# Nanobody binding to a Micromonospora anti-sigma factor antagonist

An asparagine on one helix of the target, an anti-sigma factor antagonist from Micromonospora, meets three side chains of the starting nanobody (VHH) at once. All structures and binding effects described here, however plausible, are computed predictions and have not been measured.

Target sequence: MIPIPTWQHHVRVEHDRSVLTLSGEIDVNAAARLLDLLTATINTAELVEVDVHAVEFIDSTVISALITARNTATAVGRRLVLVNATGRVRRILQITGVLDSLLPGSS

Starting nanobody: EVQLLESGGGEVQPGGSLRLSCAASGSTFGIILSSWYRQAPGKQREWVSTITSSGFTLYAESVKGRFTISRDNAKNTLYLQMSSLRAEDTAVYYCARIDPVAPGSPRLTLYWGQGTLVTVKP

Here is the predicted structure of the unmutated complex.
Amino acid sequence: MIPIPTWQHHVRVEHDRSVLTLSGEIDVNAAARLLDLLTATINTAELVEVDVHAVEFIDSTVISALITARNTATAVGRRLVLVNATGRVRRILQITGVLDSLLPGSS
Amino acid sequence: EVQLLESGGGEVQPGGSLRLSCAASGSTFGIILSSWYRQAPGKQREWVSTITSSGFTLYAESVKGRFTISRDNAKNTLYLQMSSLRAEDTAVYYCARIDPVAPGSPRLTLYWGQGTLVTVKP
């Protein structure tokens, strides 16, 4: 039996940016691994775009990981932003008041 | 303040192996991540690999399966084990790390080493 993870990631490193694509259901069980992944991508490019168009679920621990990683990037003069939040994920980010802080063009 | 010193560079034949080291010295208040970069003549510096404080690793596609990043916390030393080397791996290799500026500080500093030359003969 091969374990099937509830979520997946893919990193594409381009010249001026990296795109980290996340998919699936990401919850408290994934938060530590997600934070490690986000932290590791900060040094791959000056801009990291976290693409969540295929993410079906997130909770408050995942939101905390995103905020922590964004703050870490900012502290070293880099940028980490969230792109393509739609549906349920977008609604959760709006309710928590976090959406504007993670979108491109937010400061 | 942290100083980083790379070593282990040299000349090798294609298919050969080298192990690079990056020793950190000075005052440190923890570590967020460490990375290797490289810069070939006439090209921009490019990211090679990262290891986080918890041991999570990430590799550039061009080196995945051939290079292994690791860290020895007791020696405060970062390593890059390079195998199956190719001519296109010829570059000056730099280590970098992100540390807090003070104990428990949310502010961070990025440190760079001076580089070590790796030459893979044609």

Numbering runs sequentially along each chain and follows no antibody scheme. The asparagine is target N43, which touches binder L33 and forms hydrogen bonds with binder S35 and, through its backbone, binder Y37. In CDR2, binder T50, T52, F56 and L58 surround target A40, while T52 and S54 hydrogen-bond to target D36. In CDR3, binder I98 and L108 together cover target T72, A75 and V76. Each candidate is compared with the parent sequence, the best design at that point.

1. The P100R variant's affinity for the target is estimated to be higher than that of the parent sequence. Neither proline nor arginine makes a lasting target contact from this CDR3 position. Elsewhere, binder S35 settles against target N43 and binder L108 leaves target V76, but these shifts do not clearly explain the gain. P100R is carried forward.

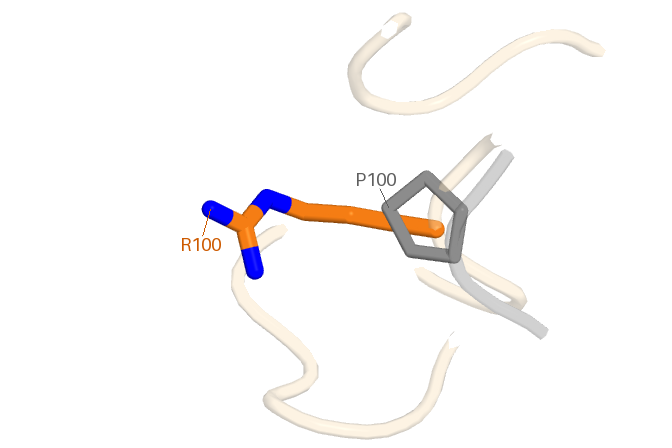
P100R, with no target residue near enough to draw; close-ups show the old side chain in gray, the new one in orange and any target residues in blue. These views use one predicted model apiece and draw its polar contacts as dashes; the text follows the consensus of the predictions, so the two can differ.

2. If S35D/L58Y is tested, it should come out behind the parent sequence. In CDR1, S35 hydrogen-bonds to target N43, whereas D35 bonds to target S60. In CDR2, L58 rests on target A40 and T41, whereas Y58 lies against target R88 and I92. The nanobody has adopted a different pose, suggesting that the original site accommodates the added charge or the larger ring poorly. The two effects cannot be separated, and both mutations are dropped.

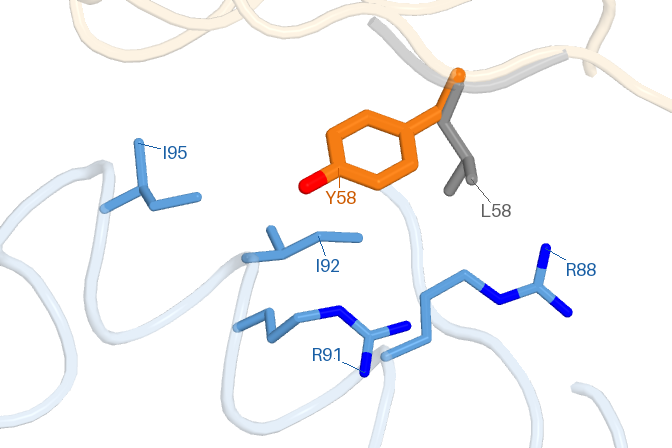
L58Y with target R88, R91, I92 and I95, the old binder superimposed on the new pose.

3. Engagement of the target by the I32L variant is predicted to wane. I32, in CDR1, only grazes target T39 and T72, and leucine keeps just the brush with T72. Such faint contacts explain little, though moving the side chain's branch point might alter how the loop sits. The parent sequence keeps I32.

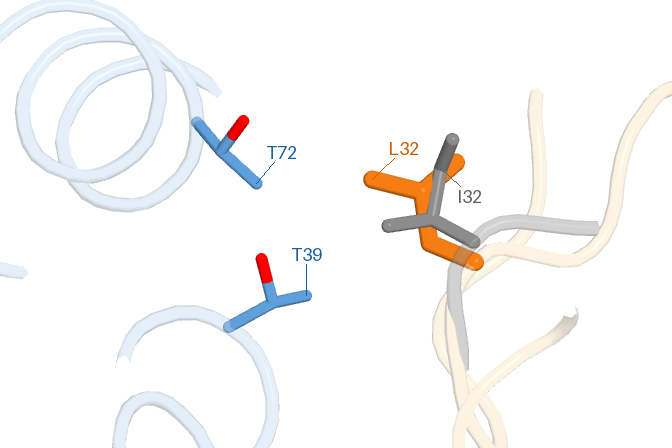
I32L beside target T39 and T72.

4. L33Y/F56T is expected to leave the binder holding the target far less tightly. In the parent sequence, L33 of CDR1 lies against target T39 and N43, and F56 of CDR2 covers target D36, L37 and A40. The variant cannot be placed reliably, so its contacts are unknown. Tyrosine may crowd the helix, threonine may cover too little of it, or both. Neither mutation is kept.

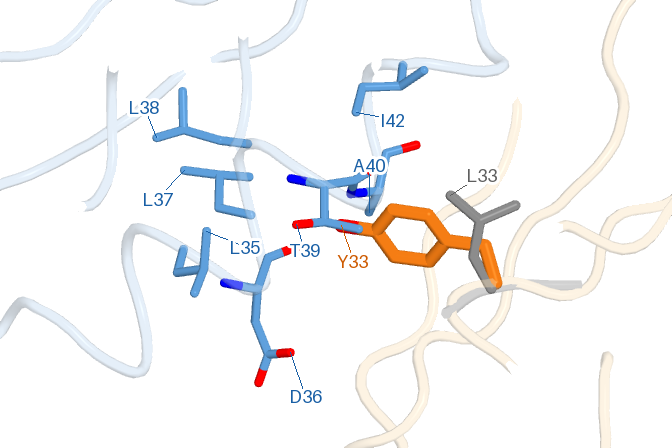
L33Y overlaid on the earlier design's pose, near target residues including D36, T39, A40 and I42.

5. The modelled interaction made by the T52V/A102G variant gains strength over the parent sequence. In CDR2, T52 rests on target A40, and V52 reaches target T39 as well. Valine replaces a hydroxyl with a methyl group, which plausibly suits the methyl groups of those two target residues. CDR3 position 102 has no persistent contact as either alanine or glycine, but could affect loop flexibility, so the gain belongs to the pair. Both are carried forward.

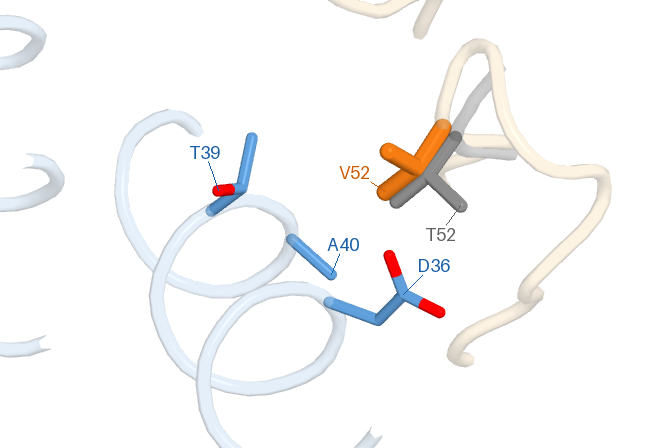
T52V beside target D36, T39 and A40.

6. The L108Q variant's affinity is estimated to be lower than that of the parent sequence. L108 in CDR3 lies across target T72 and A75, while glutamine touches only A75. A polar amide is probably a poorer match for this small, largely nonpolar patch. L108 stays.

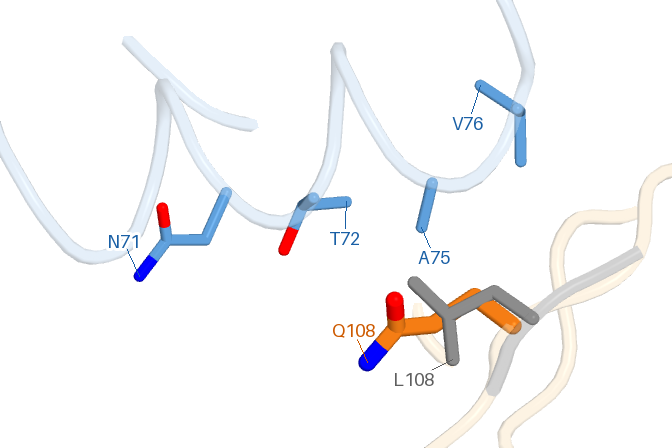
L108Q with target N71, T72, A75 and V76.

7. If L33S is tested, it should come out ahead of the parent sequence. Leucine at this CDR1 position leans on target T39 and N43, whereas serine forms a hydrogen bond to N43. A small hydroxyl-bearing side chain seems a better partner for the amide, and may let the helix settle differently. Binder T50 gains contact with target N43 and binder F56 with target R33, while binder Y37 loses its packing against target N43 and binder L58 leaves target T41. L33S is carried forward.

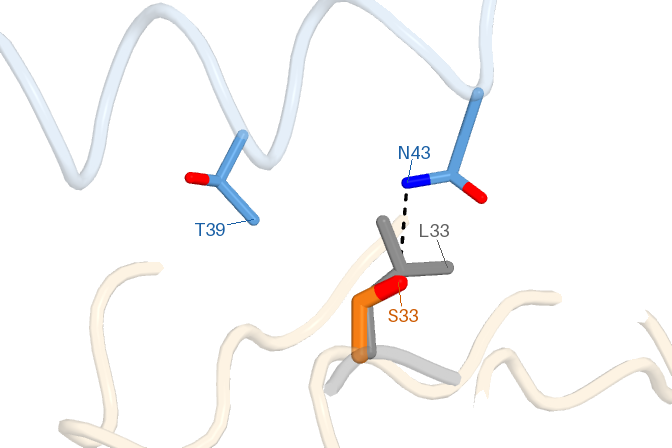
L33S beside target T39 and N43.

8. Engagement of the target by the I32Q variant is predicted to persist essentially unchanged. Isoleucine skims target T39 and T72, and glutamine skims only T39. Binder V52 picks up target D36 as binder F56 loses target R33. This peripheral position does not appear to need a hydrophobic side chain, and the contacts do not explain why glutamine is tolerated when leucine, in an earlier parent sequence, is not. I32 stays.

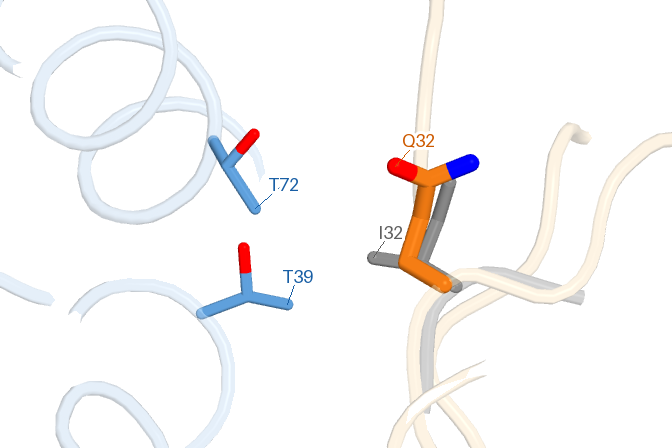
I32Q beside target T39 and T72.

9. T50Y is computed to leave the binder attached far less tightly. T50 in CDR2 sits against target A40 and N43, and with tyrosine there no dependable arrangement of the complex emerges. The likely reason is that a large ring cannot fit where a short side chain already meets the helix. The mutation is dropped.

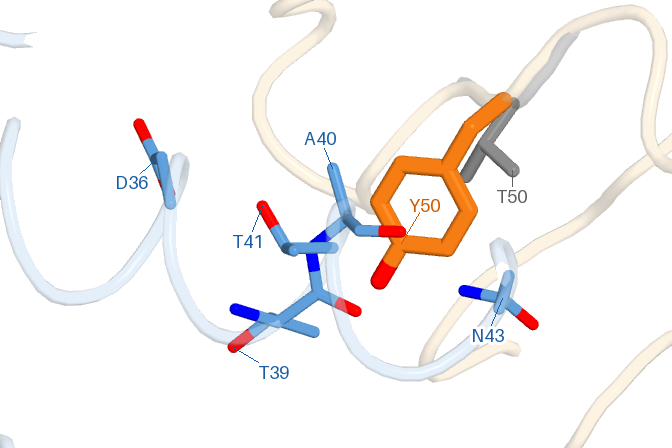
T50Y overlaid on the earlier design's pose, with target D36, T39, A40, T41 and N43.

10. The modelled interaction made by the L108P variant keeps about the strength of the parent sequence. Proline touches target T72 and A75 just as leucine does. Set beside the glutamine result, this suggests that nonpolar character matters more here than exact shape. With no gain, L108 remains.

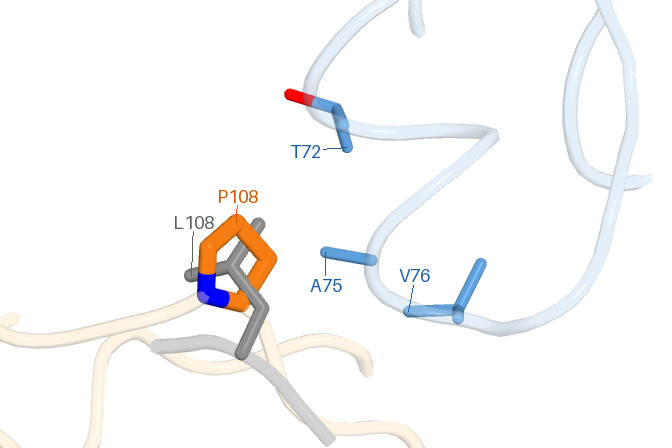
L108P with target T72, A75 and V76.

11. The I98L variant's affinity is estimated to be close to that of the parent sequence. Either isomer at this CDR3 position rests on target V76. Binder L108 gains contact with target V76 and a backbone-to-backbone hydrogen bond with target A75, and binder L58 reaches target L37. In exchange, the hydrogen bonds from binder S35 to target N43 and binder Y37 to target R78 disappear, as does binder T50's contact with N43. The changes may roughly cancel, and I98 stays.

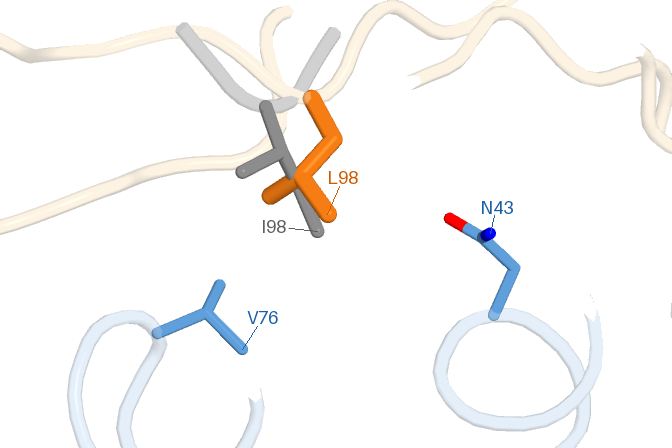
I98L with target N43 and V76.

12. If the reversion R100P is tested, it should come out level with the parent sequence. Neither residue holds a contact with the target, and the only addition is binder V52 touching target D36. The advantage of arginine in candidate 1 therefore seems to depend on the surrounding sequence. R100 is retained.

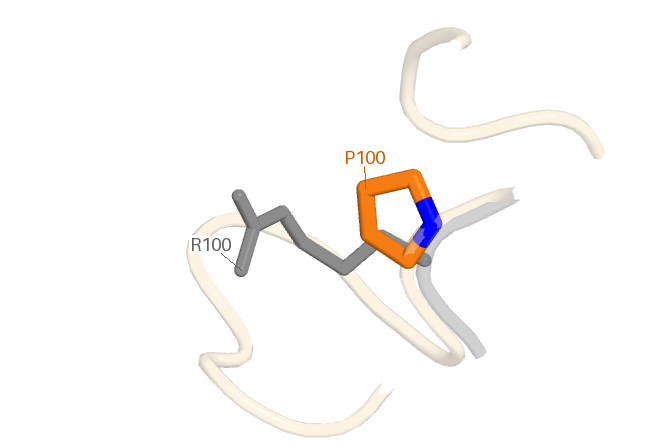
R100P, with no target residue near enough to draw.

13. Engagement of the target by the L108I variant is predicted to stay much the same. Isoleucine keeps the contact with target A75 and gives up target T72. Glutamine loses that same contact and fares worse, so its polarity is a likelier cause of the setback in candidate 6 than the missing T72 contact. The parent sequence is unchanged.

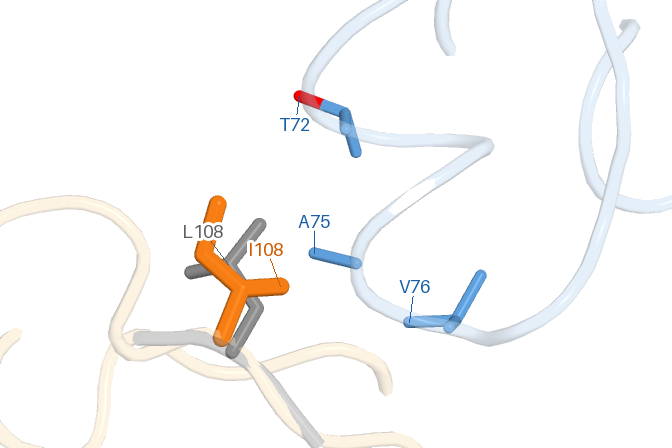
L108I with target T72, A75 and V76.

14. T50M/I98Q is expected to leave the binder with a much looser hold on the target. T50 ordinarily meets target A40 and N43, and I98 meets target V76, but the variant has no trustworthy placement. Methionine may be too long for position 50, in line with the tyrosine result, and glutamine may be too polar for the target's valine. Neither is tried alone, and both are dropped.

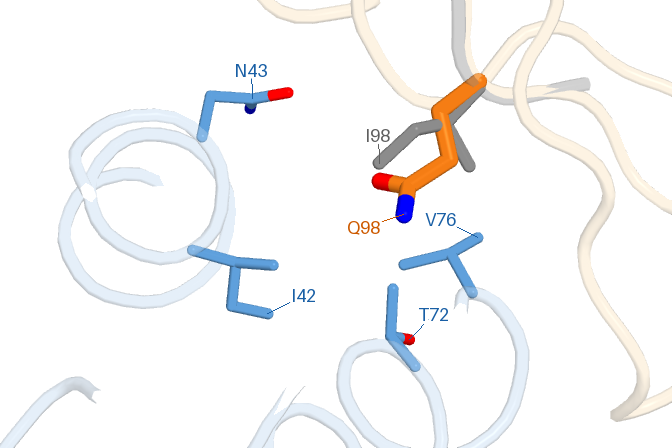
I98Q overlaid on the earlier design's pose, with target I42, N43, T72 and V76.

15. The modelled interaction made by the F56M variant roughly matches the parent sequence in strength. Phenylalanine spans target R33, D36, L37 and A40. Methionine keeps D36 and L37, and binder V52 also comes against target D36. A long, flexible hydrophobic side chain can apparently stand in for the ring, but it brings no gain, so F56 stays.

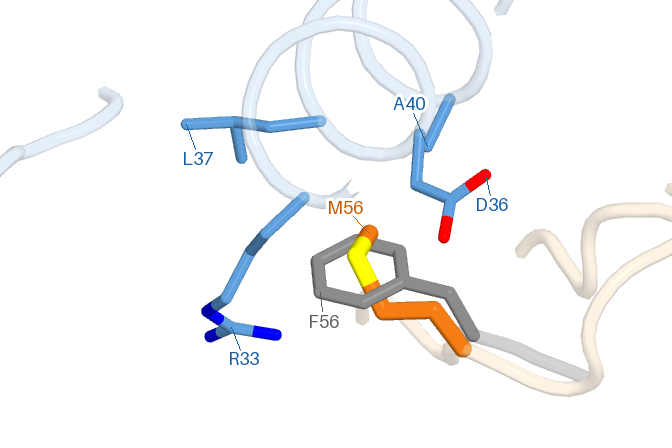
F56M with target R33, D36, L37 and A40.

16. The V52N/L108I variant's affinity is estimated to be far lower than that of the parent sequence. Where V52 rests on target T39 and A40, N52 keeps A40 and hydrogen-bonds to target T39 and the backbone of target D36. I108 touches target T72 but loses A75. The pose shifts, with binder Q44 losing its packing against target H15 and binder F56 leaving target R33 and D36. Because L108I alone is neutral, suspicion falls on V52N, by itself or in this combination. Its new hydrogen bonds may come at the cost of the wider fit. Neither mutation is kept.

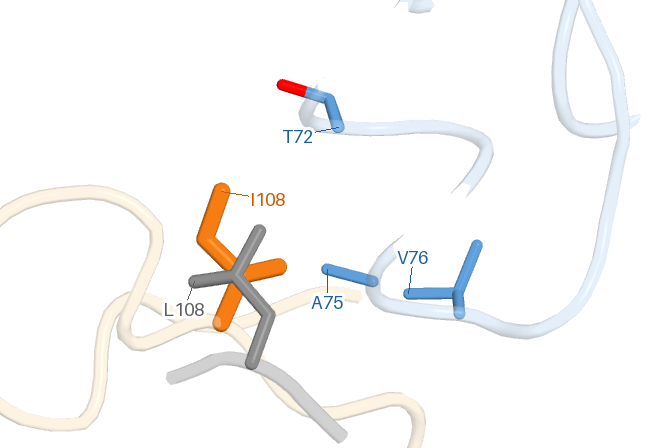
L108I in the double variant, with target T72, A75 and V76.

The best design overall is candidate 7, which carries L33S/T52V/P100R/A102G. It is predicted to bind far better than the starting nanobody, and its interface is modelled with confidence.

Final sequence: EVQLLESGGGEVQPGGSLRLSCAASGSTFGIISSSWYRQAPGKQREWVSTIVSSGFTLYAESVKGRFTISRDNAKNTLYLQMSSLRAEDTAVYYCARIDRVGPGSPRLTLYWGQGTLVTVKP

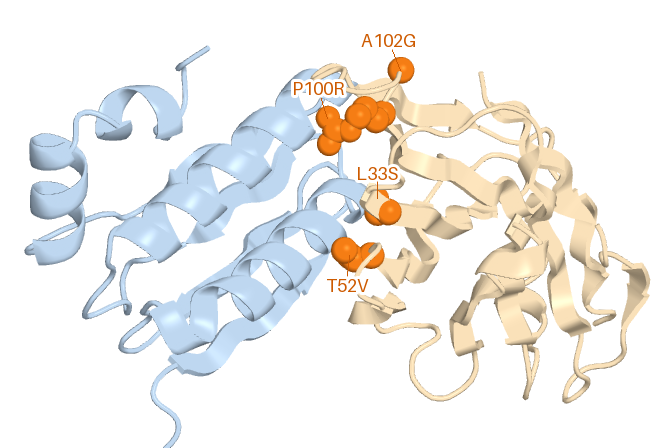
The whole final complex, with the target in pale blue, the binder in pale orange and side chains that differ from the start as orange spheres.

The predictions favor a binder that surrounds target N43 with hydrogen-bonding partners: small serines at binder positions 33 and 35, and Y37, which bonds to the N43 backbone and to target R78. Around target A40, they favor a compact residue at binder position 50, a small nonpolar one at 52 and a large hydrophobic one, phenylalanine or methionine, at 56, with L58 alongside. The target patch of T72, A75 and V76 suits nonpolar CDR3 residues: isoleucine or leucine at 98, and leucine, isoleucine or proline at 108. Other binder contacts are present but never varied: Q44 with target H15, W47 with target V13, N43 and T44, S54 with target D36, and L110 with target V76.

The predictions disfavor bulk at binder position 50, glutamine at 108, leucine at 32 and probably asparagine at 52. S35D/L58Y, L33Y/F56T and T50M/I98Q are disfavored as pairs. Added hydrogen bonds appear to help only when the rest of the nanobody stays seated on the target's helices.